# Designing a minibinder against MglA

Our target is the galactose/methyl galactoside import ATP-binding protein MglA, from Pseudomonadota.

Target sequence: MIHLNGQPVAHLNSASRRTQGLGFVPEERLGRGAVPAMSLAENTLLTAYDQGLLQRGLIRKDAVTQFAQNCIAGFHVKCSGPQAPANSLSGGNLQKFIVGRELMQKPQVLIAAQPTWGVDVGAAAFIRQSLIELRNSGASLLVVSEELDELFEICDRIAVIADGRLSPVVAIDQTDVETIGLWMSGMWPQESALLPQAAPPTLPTEREVYRVAQA

Starting binder sequence: DDDDRLIFDVTVRIDGEPVRLRIEVAADIDRGGPARVTQLSDAPITILQAFSQYDELTNTLKVLIKFFDYDVGENRGLLAIIDLDTGEVIDLN

Here is the predicted structure of the unmutated complex.
């Protein structure tokens, strides 16, 4: 579990969290990311309803269809069209749609759980590039992934959760894939757990933890 | 009372007119899926289909309701967002 600015960010308890520019790409595509039997257009309403898609709670059919068409075109989603049910898409194409739906809202913060899990190489590369572009525009990302190359490509900082413990947070440029791979098996140094009198009083990356919340 | 379902009796507005609805969803709200919606008040509509999804970021239940509107003579849709902390529909003005 990673804390941002001394506050837990997971499961914020206010309905206003989305109105503050928070986006979310869940790990499970069908069921949590999209309702399987709803069309792609209808699925945009689940998170993007405040993008001009409603009028007093009533659905603006043309706006919803256009938002979905823009997402399909902009994120190269292979499907039969915006009226296709979500469960008719391949995992990779559904994931591109879900990511595109969130990115088109231009969130200030995006949390993405396993954003490329179970997708083909081309879709994975496209999704990663899209996340990089969002980060470069100034948004903060929190990416949870077991694909280390993905994290090293997208993120500024990395930490590992293994055996119910959190490793030190380190800058991407101060570690490598092999080191993090060993940490994923629970094999990281305990240097930050205790500072003996003869050791420097620094903890690895403690001041940089706040910057991970901005990645 | 029914461990298999959650039931919400709510008021929504269709063209400014209050409409009372009963929304029934599976108790396992973590996965999005079909919802059952029944009219509790007399309104010139027929419920065609409904779906729900839980939003854990906001602790809300989002309910998409598709209906035929006899006053307009066409199929329409409504998004109702229920605040699970209060049980009330969030005003989407």
């Amino acid at each position: 579990m990673i804390h941002l600015n001394g506050q837990p960010v997971a499961h914020l308890n206010s309905a206003s969290r989305r109105t503050q520019g928070l986006g979310f790409v869940p790990e499970e595509r069908l069921g949590r990311g999209a309702v399987p039997a709803m069309s792609l257009a209808e699925n945009t309403l689940l998170t993007a309803y405040d993008q001009g898609l409603l009028q007093r709670g009533l659905i603006r059919k043309d706006a919803v269809t256009q938002f979905a068409q823009n997402c399909i075109a902009g994120f190269h989603v292979k499907c039969s069209g915006p009226q296709a049910p979500a469960n008719s898409l391949s995992g990779g194409n559904l994931q591109k749609f879900i990511v595109g739906r969130e990115l088109m809202q231009k969130p200030q913060v995006l949390i993405a759980a396993q954003p490329t899990w179970g997708v083909d190489v081309g879709a994975a590369a496209f999704i990663r590039q899209s996340l990089i572009e969002l980060r470069n525009s100034g948004a903060s990302l929190l990416v949870v992934s077991e694909e280390l190359d993905e994290l090293f490509e997208i993120c500024d900082r990395i930490a590992v959760i293994a055996d119910g413990r959190l490793s030190p947070v380190v800058a991407i440029d101060q570690t490598d894939v092999e080191t993090i791979g060993l940490w994923m098996s629970g094999m990281w140094p305990q240097e930050s757990a205790l500072l003996p009198q003869a050791a420097p009083p620094t903890l690895p990356t403690e001041r940089e933890v706040y910057r991970v919340a901005q990645a | 009372d029914d461990d298999d379902r959650l039931i919400f009796d709510v008021t929504v507005r269709i063209d400014g007119e209050p409409v009372r609805l009963r929304i029934e969803v599976a108790a396992d709200i973590d996965r999005g899926g079909p919802a059952r919606v029944t009219q509790l008040s007399d309104a010139p509509i027929t419920i065609l289909q409904a779906f729900s999804q839980y939003d854990e970021l906001t602790n809300t239940l989002k309910v998409l309701i598709k209906f035929f509107d006899y006053d307009v003579g066409e199929n329409r849709g409504l998004l109702a967002i229920i605040d699970l902390d209060t049980g009330e529909v969030i005003d989407l003005n």

All the structures and binding effects here are computed, not measured.

## The paired strand and its surroundings

We begin with Ile81→Trp, at a binder strand position that rests against the target's Tyr49. Predicted binding is weaker. Tryptophan still meets Tyr49, but the binder's Leu92 loses touch with target Gly57, so the larger ring may disturb its neighbours without finding a new partner.

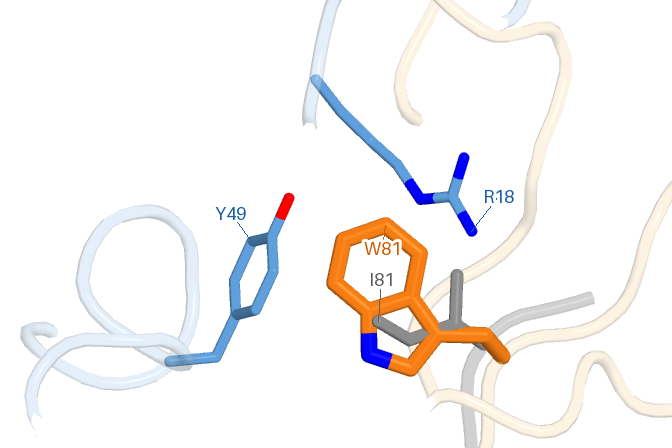
Ile81→Trp near target Arg18 and Tyr49, with the old side chain in gray, the new one in orange and target residues in blue. These views use one predicted model apiece and draw its polar contacts as dashes; the text follows the consensus of the predictions, so the two can differ.

Our parent, the best design so far, is still the starting sequence. Now take Leu79→Lys. This leucine lies against target Tyr49 and Leu54, and its backbone pairs with that of Gly57. The modelled interaction gets much weaker, and no reliable bound structure emerges. Burying a charge in this hydrophobic patch is probably costly.

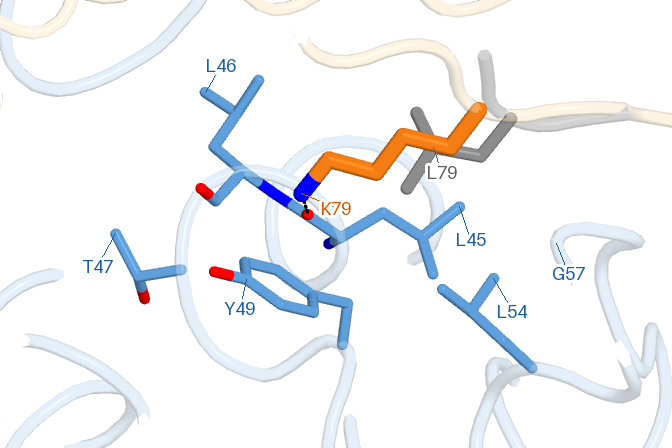
Leu79→Lys among target Tyr49, Leu54 and Gly57.

Next is Asp55→Ile + Gly77→Leu. Asp55 only grazes target Arg18, while Gly77 forms a backbone hydrogen bond with target Ile59. The pair is predicted to impair binding severely, leaving the binder's placement uncertain. A side chain at position 77 might crowd the paired backbones, but we cannot separate the two mutations.

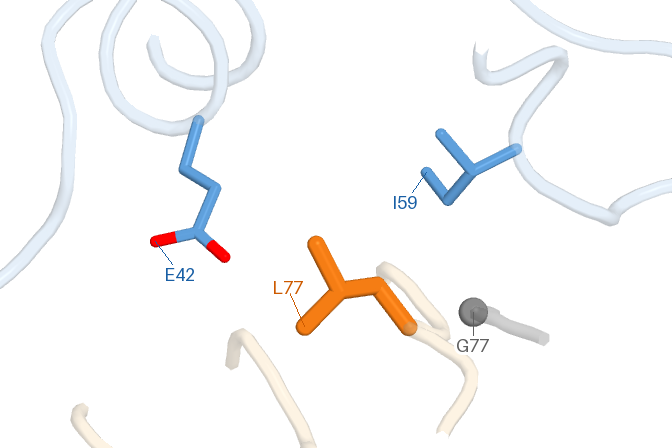
Gly77→Leu beside target Glu42 and Ile59.

## The central patch and the nearby loop

What about Gln53→Trp? From its strand, the glutamine hydrogen-bonds to the target backbone at Gly31 and Arg32 and touches Val35 and Leu46. This mutation is predicted to boost binding, and it enters the parent.

Tryptophan gives up those hydrogen bonds and spreads across target Val35, Met38, Leu45 and Leu46. The binder shifts, bringing its Thr58 onto target Ser14 and taking its Lys62 off Leu46. Covering more hydrophobic surface seems to outweigh the lost polar contacts.

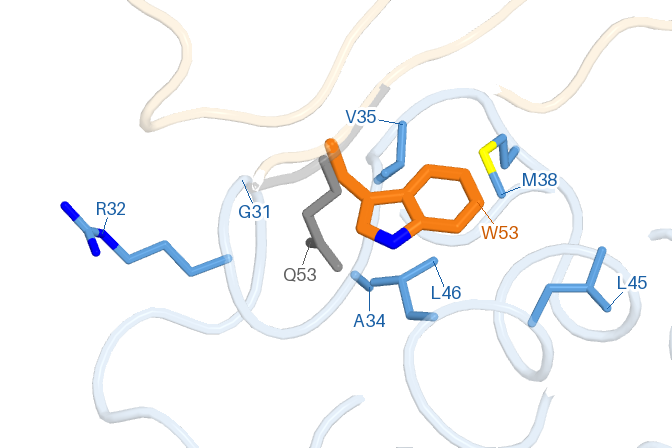
Gln53→Trp with target Gly31, Arg32, Val35, Met38, Leu45 and Leu46.

In a nearby binder loop we have Asp30→Lys + Gly32→Ala. Asp30 makes a salt bridge with target Arg32, and Gly32 bonds backbone to backbone with target Gly31. Together they are predicted to diminish binding. Lys30 merely brushes Gly31 and Arg32, while Ala32 keeps the backbone bond and leans on target Gly31 and Val35. Trading a salt bridge for a like charge plausibly contributes.

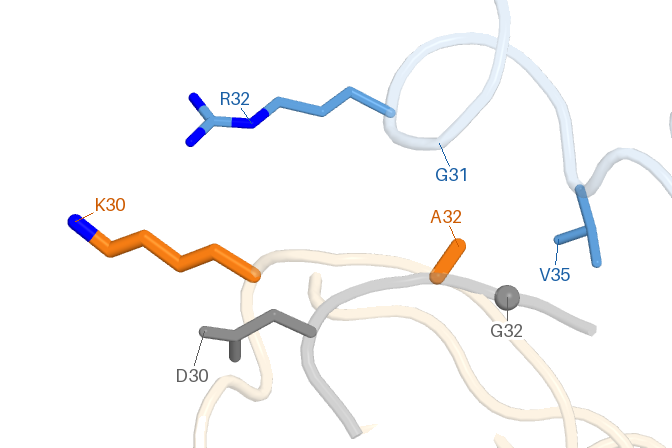
Asp30→Lys + Gly32→Ala facing target Gly31, Arg32 and Val35.

The following step isolates Gly32→Ala, again at the glycine bonded to target Gly31. The modelled interaction gets weaker. Alanine makes the same contacts as before, and binder Glu56 and Leu57 even gain polar links to target Arg32 and Arg17, respectively. The contacts don't explain this result; perhaps the loop needs a backbone shape that comes more easily to glycine.

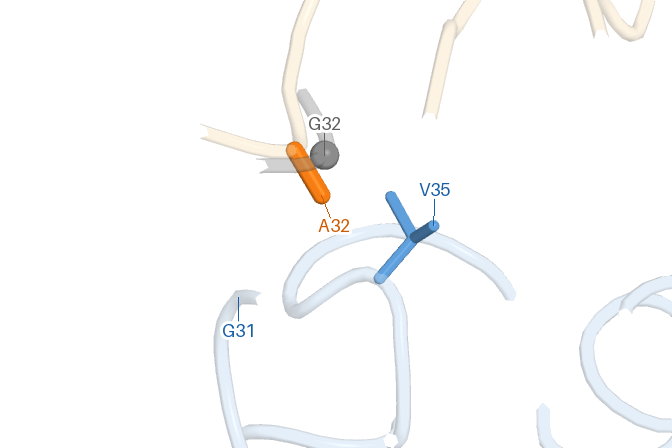
Gly32→Ala next to target Gly31 and Val35.

Now consider Asp30→Asn + Leu79→Phe, which alters both the salt bridge to target Arg32 and the leucine lying on target Tyr49 and Leu54. Predicted binding is far weaker, with no dependable complex to inspect. Asparagine cannot make the salt bridge, which may matter, but this step cannot tell us which mutation is responsible.

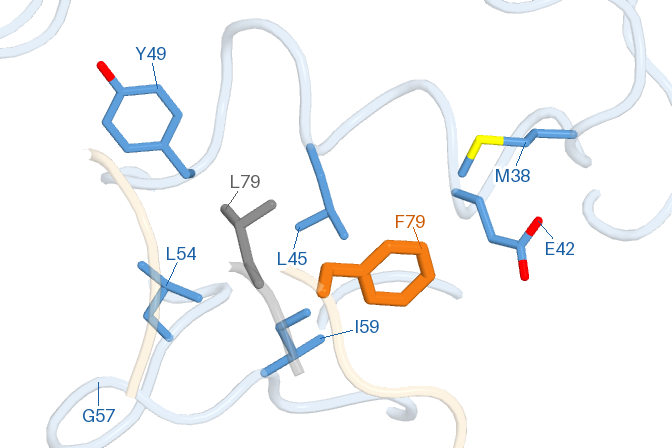
Leu79→Phe surrounded by target Leu45, Tyr49, Leu54 and Ile59.

With Ile29→Leu + Arg76→Pro, we change a loop residue lacking any consistent target contact and a strand residue that skims target Leu58 and Lys61. The combination is predicted to be strongly deleterious. Leu29 stays out of contact and Pro76 just reaches Lys61. The binder shifts, and its Trp53 leaves target Met38 and Leu45, although its Glu56 gains a salt bridge to Arg32. Proline may distort the strand right beside Gly77's backbone bond.

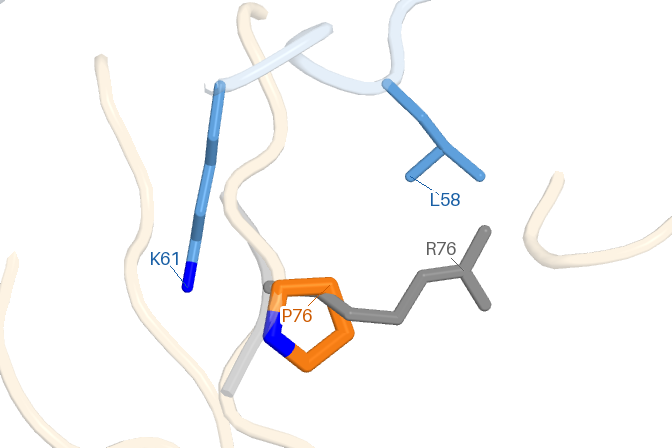
Arg76→Pro near target Leu58 and Lys61.

## Around the target's Leu46 and Tyr49

That brings us to Leu6→Ile + Lys62→Arg. Leu6 has no regular target partner, and Lys62 sits against target Tyr49. Predicted binding is stronger, so both mutations join Trp53 in the parent.

Ile6 also lacks a partner, but Arg62 hydrogen-bonds to the backbone of target Leu46, despite approaching the like charge of target Arg18. Binder Trp53 exchanges Met38 and Leu45 for contact with Thr47 and a hydrogen bond to the Arg32 backbone. The new bonds may account for the gain, though neither mutation is tested alone.

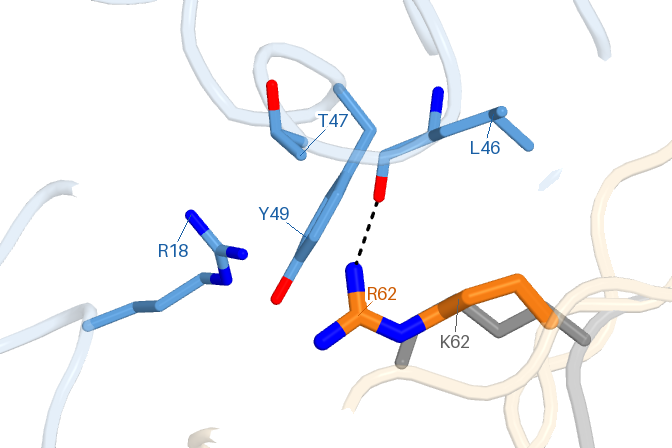
Lys62→Arg with target Arg18, Leu46, Thr47 and Tyr49.

From here comes Arg62→His + Leu79→Phe, replacing the arginine bonded to target Leu46 and the leucine on target Tyr49 and Leu54. The modelled interaction gets stronger, and this becomes the parent.

His62 keeps the Leu46 bond and touches Tyr49, while Phe79 retains leucine's contacts and adds target Leu45. Less repulsion from Arg18 and fuller hydrophobic packing could both help. Notice that Phe79 fares very differently alongside Asn30 in an earlier parent: a poor pair need not condemn both its members.

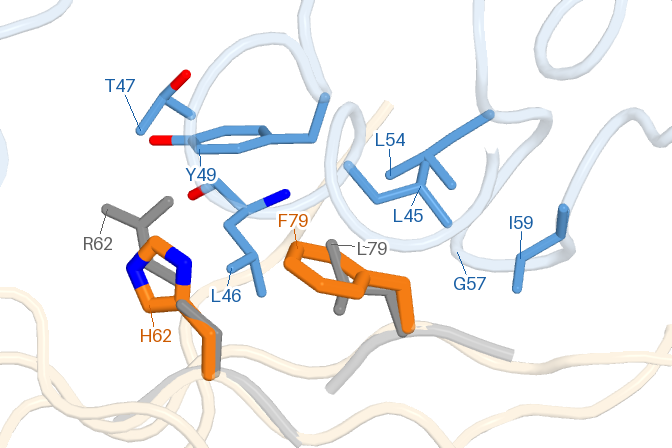
Arg62→His + Leu79→Phe against target Leu45, Leu46, Tyr49 and Leu54.

## The rim and the centre of the interface

Ile29→Tyr returns us to a loop position with no lasting target contact. It is predicted to impair binding. Tyrosine finds no steady partner either, so the contacts offer no explanation.

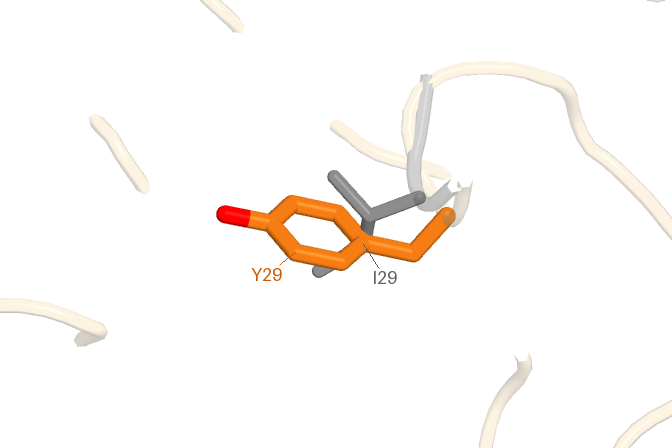
Ile29→Tyr, with no target residue close enough to draw.

Turn to Leu57→Tyr + Gly77→Ile. In its loop, Leu57 nestles against target Arg18 and Leu22, and its backbone hydrogen-bonds to Arg17; Gly77 pairs with target Ile59. This step is predicted to diminish binding sharply. Tyr57 trades its contacts for target Phe24. Ile77 keeps the backbone bond and presses on Ile59, which binder Leu64 no longer reaches. Crowding at position 77 would fit the earlier leucine result too, but both steps include another mutation.

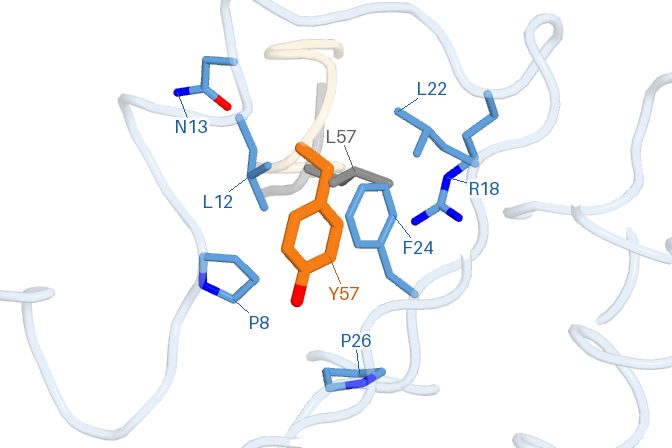
Leu57→Tyr near target Arg18, Leu22 and Phe24.

Back in the centre, Trp53→Asn replaces the ring that touches target Val35, Leu46 and Thr47 and bonds to the Arg32 backbone. Predicted binding is weaker. Asparagine holds on to only Val35 and Leu46, and a new hydrogen bond from binder Asn93 to the backbone of target Arg56 does not compensate. Like glutamine, it is probably too small and polar to cover this patch well.

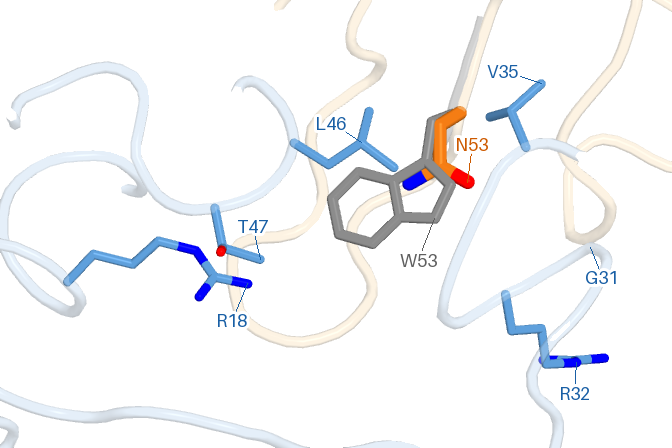
Trp53→Asn among target Arg32, Val35, Leu46 and Thr47.

How about Pro34→Arg, at a loop residue that makes no persistent target contact? It is predicted to be neutral, and the parent keeps proline. Arginine only brushes target Ala37, presumably too lightly to matter.

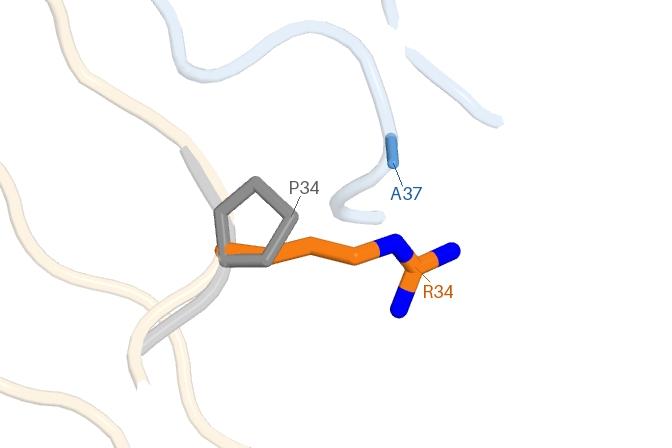
Pro34→Arg beside target Ala37.

Then we have Leu64→Arg + Asn93→Asp. Leu64 extends from a strand onto target Met38, Glu42 and Ile59, while Asn93 lightly touches target Arg56 and Gly57. The modelled interaction gets far weaker, and no trustworthy arrangement is found. Even with Glu42 nearby, arginine may suit this largely hydrophobic site poorly, though Asp93 could share the blame.

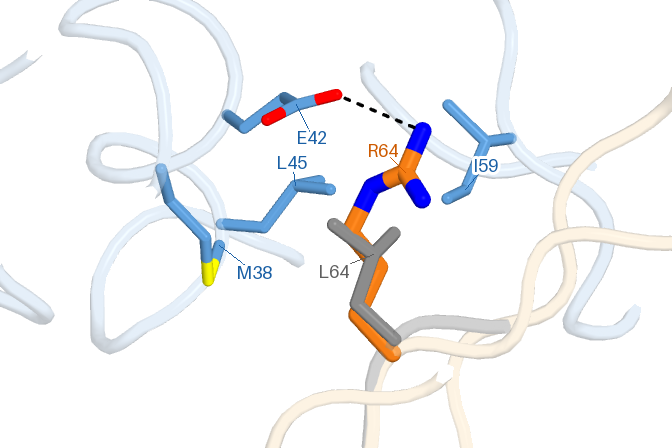
Leu64→Arg with target Met38, Glu42, Leu45 and Ile59.

Now look at Asp55→Leu. In the present parent, this aspartate forms a salt bridge with target Arg18. The mutation is predicted to be deleterious. Leucine makes no stable target contact, binder His62 loses its bond to Leu46, and Trp53 slips from target Arg32 and Thr47 back to Met38 and Leu45. The salt bridge may help position the whole neighbourhood.

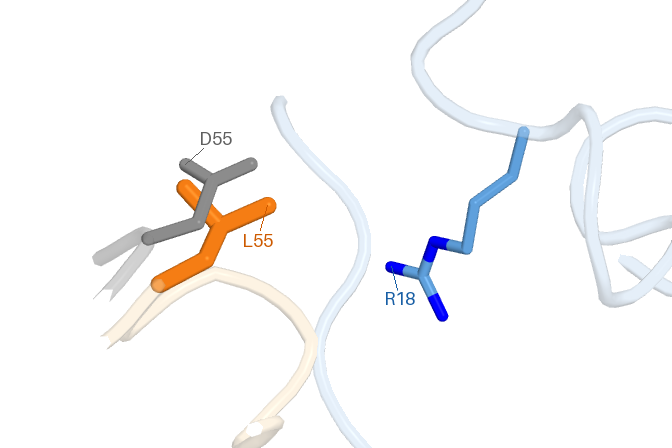
Asp55→Leu opposite target Arg18.

## The interface as a whole

The best design carries Leu6→Ile + Gln53→Trp + Lys62→His + Leu79→Phe. Its predicted binding is far stronger than that of the start, and its interface is modelled with confidence.

Final binder sequence: DDDDRIIFDVTVRIDGEPVRLRIEVAADIDRGGPARVTQLSDAPITILQAFSWYDELTNTLHVLIKFFDYDVGENRGLFAIIDLDTGEVIDLN

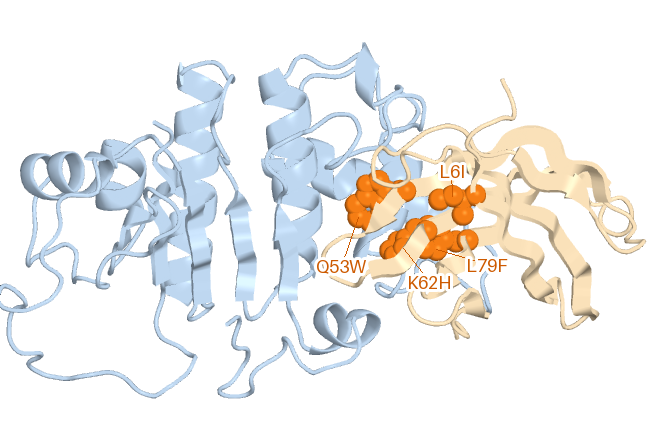
The final complex, with the target in pale blue, the binder in pale orange and side chains that differ from the start as orange spheres.

So what does MglA want? The predictions favor a large aromatic side chain at binder position 53, over target Val35, Leu46 and Thr47; tryptophan there is our only gain traced to a single mutation. They also favor hydrophobic residues at 79, facing Leu45, Tyr49 and Leu54, and probably at 64 and 57. At 62, the best combination has a histidine that bonds to the target's Leu46 backbone, likely with little charge to repel Arg18.

Around that core, the favored design keeps backbone hydrogen bonds from Gly32, Gly77 and Phe79 to target Gly31, Ile59 and Gly57. It also matches charges, pairing binder Asp30, Arg31, Asp55 and Lys66 with target Arg32, Glu28, Arg18 and Glu42, respectively, although only Asp55 is tested alone.

The predictions argue against lysine at 79, small polar residues at 53, losing the acid at 55, and extra bulk at 29, 32 or 81. More tentatively, because the evidence comes from paired mutations, they disfavor removing the charge at 30, adding one at 64, and putting proline at 76 or a bulky side chain at 77 in the strand that pairs with the target.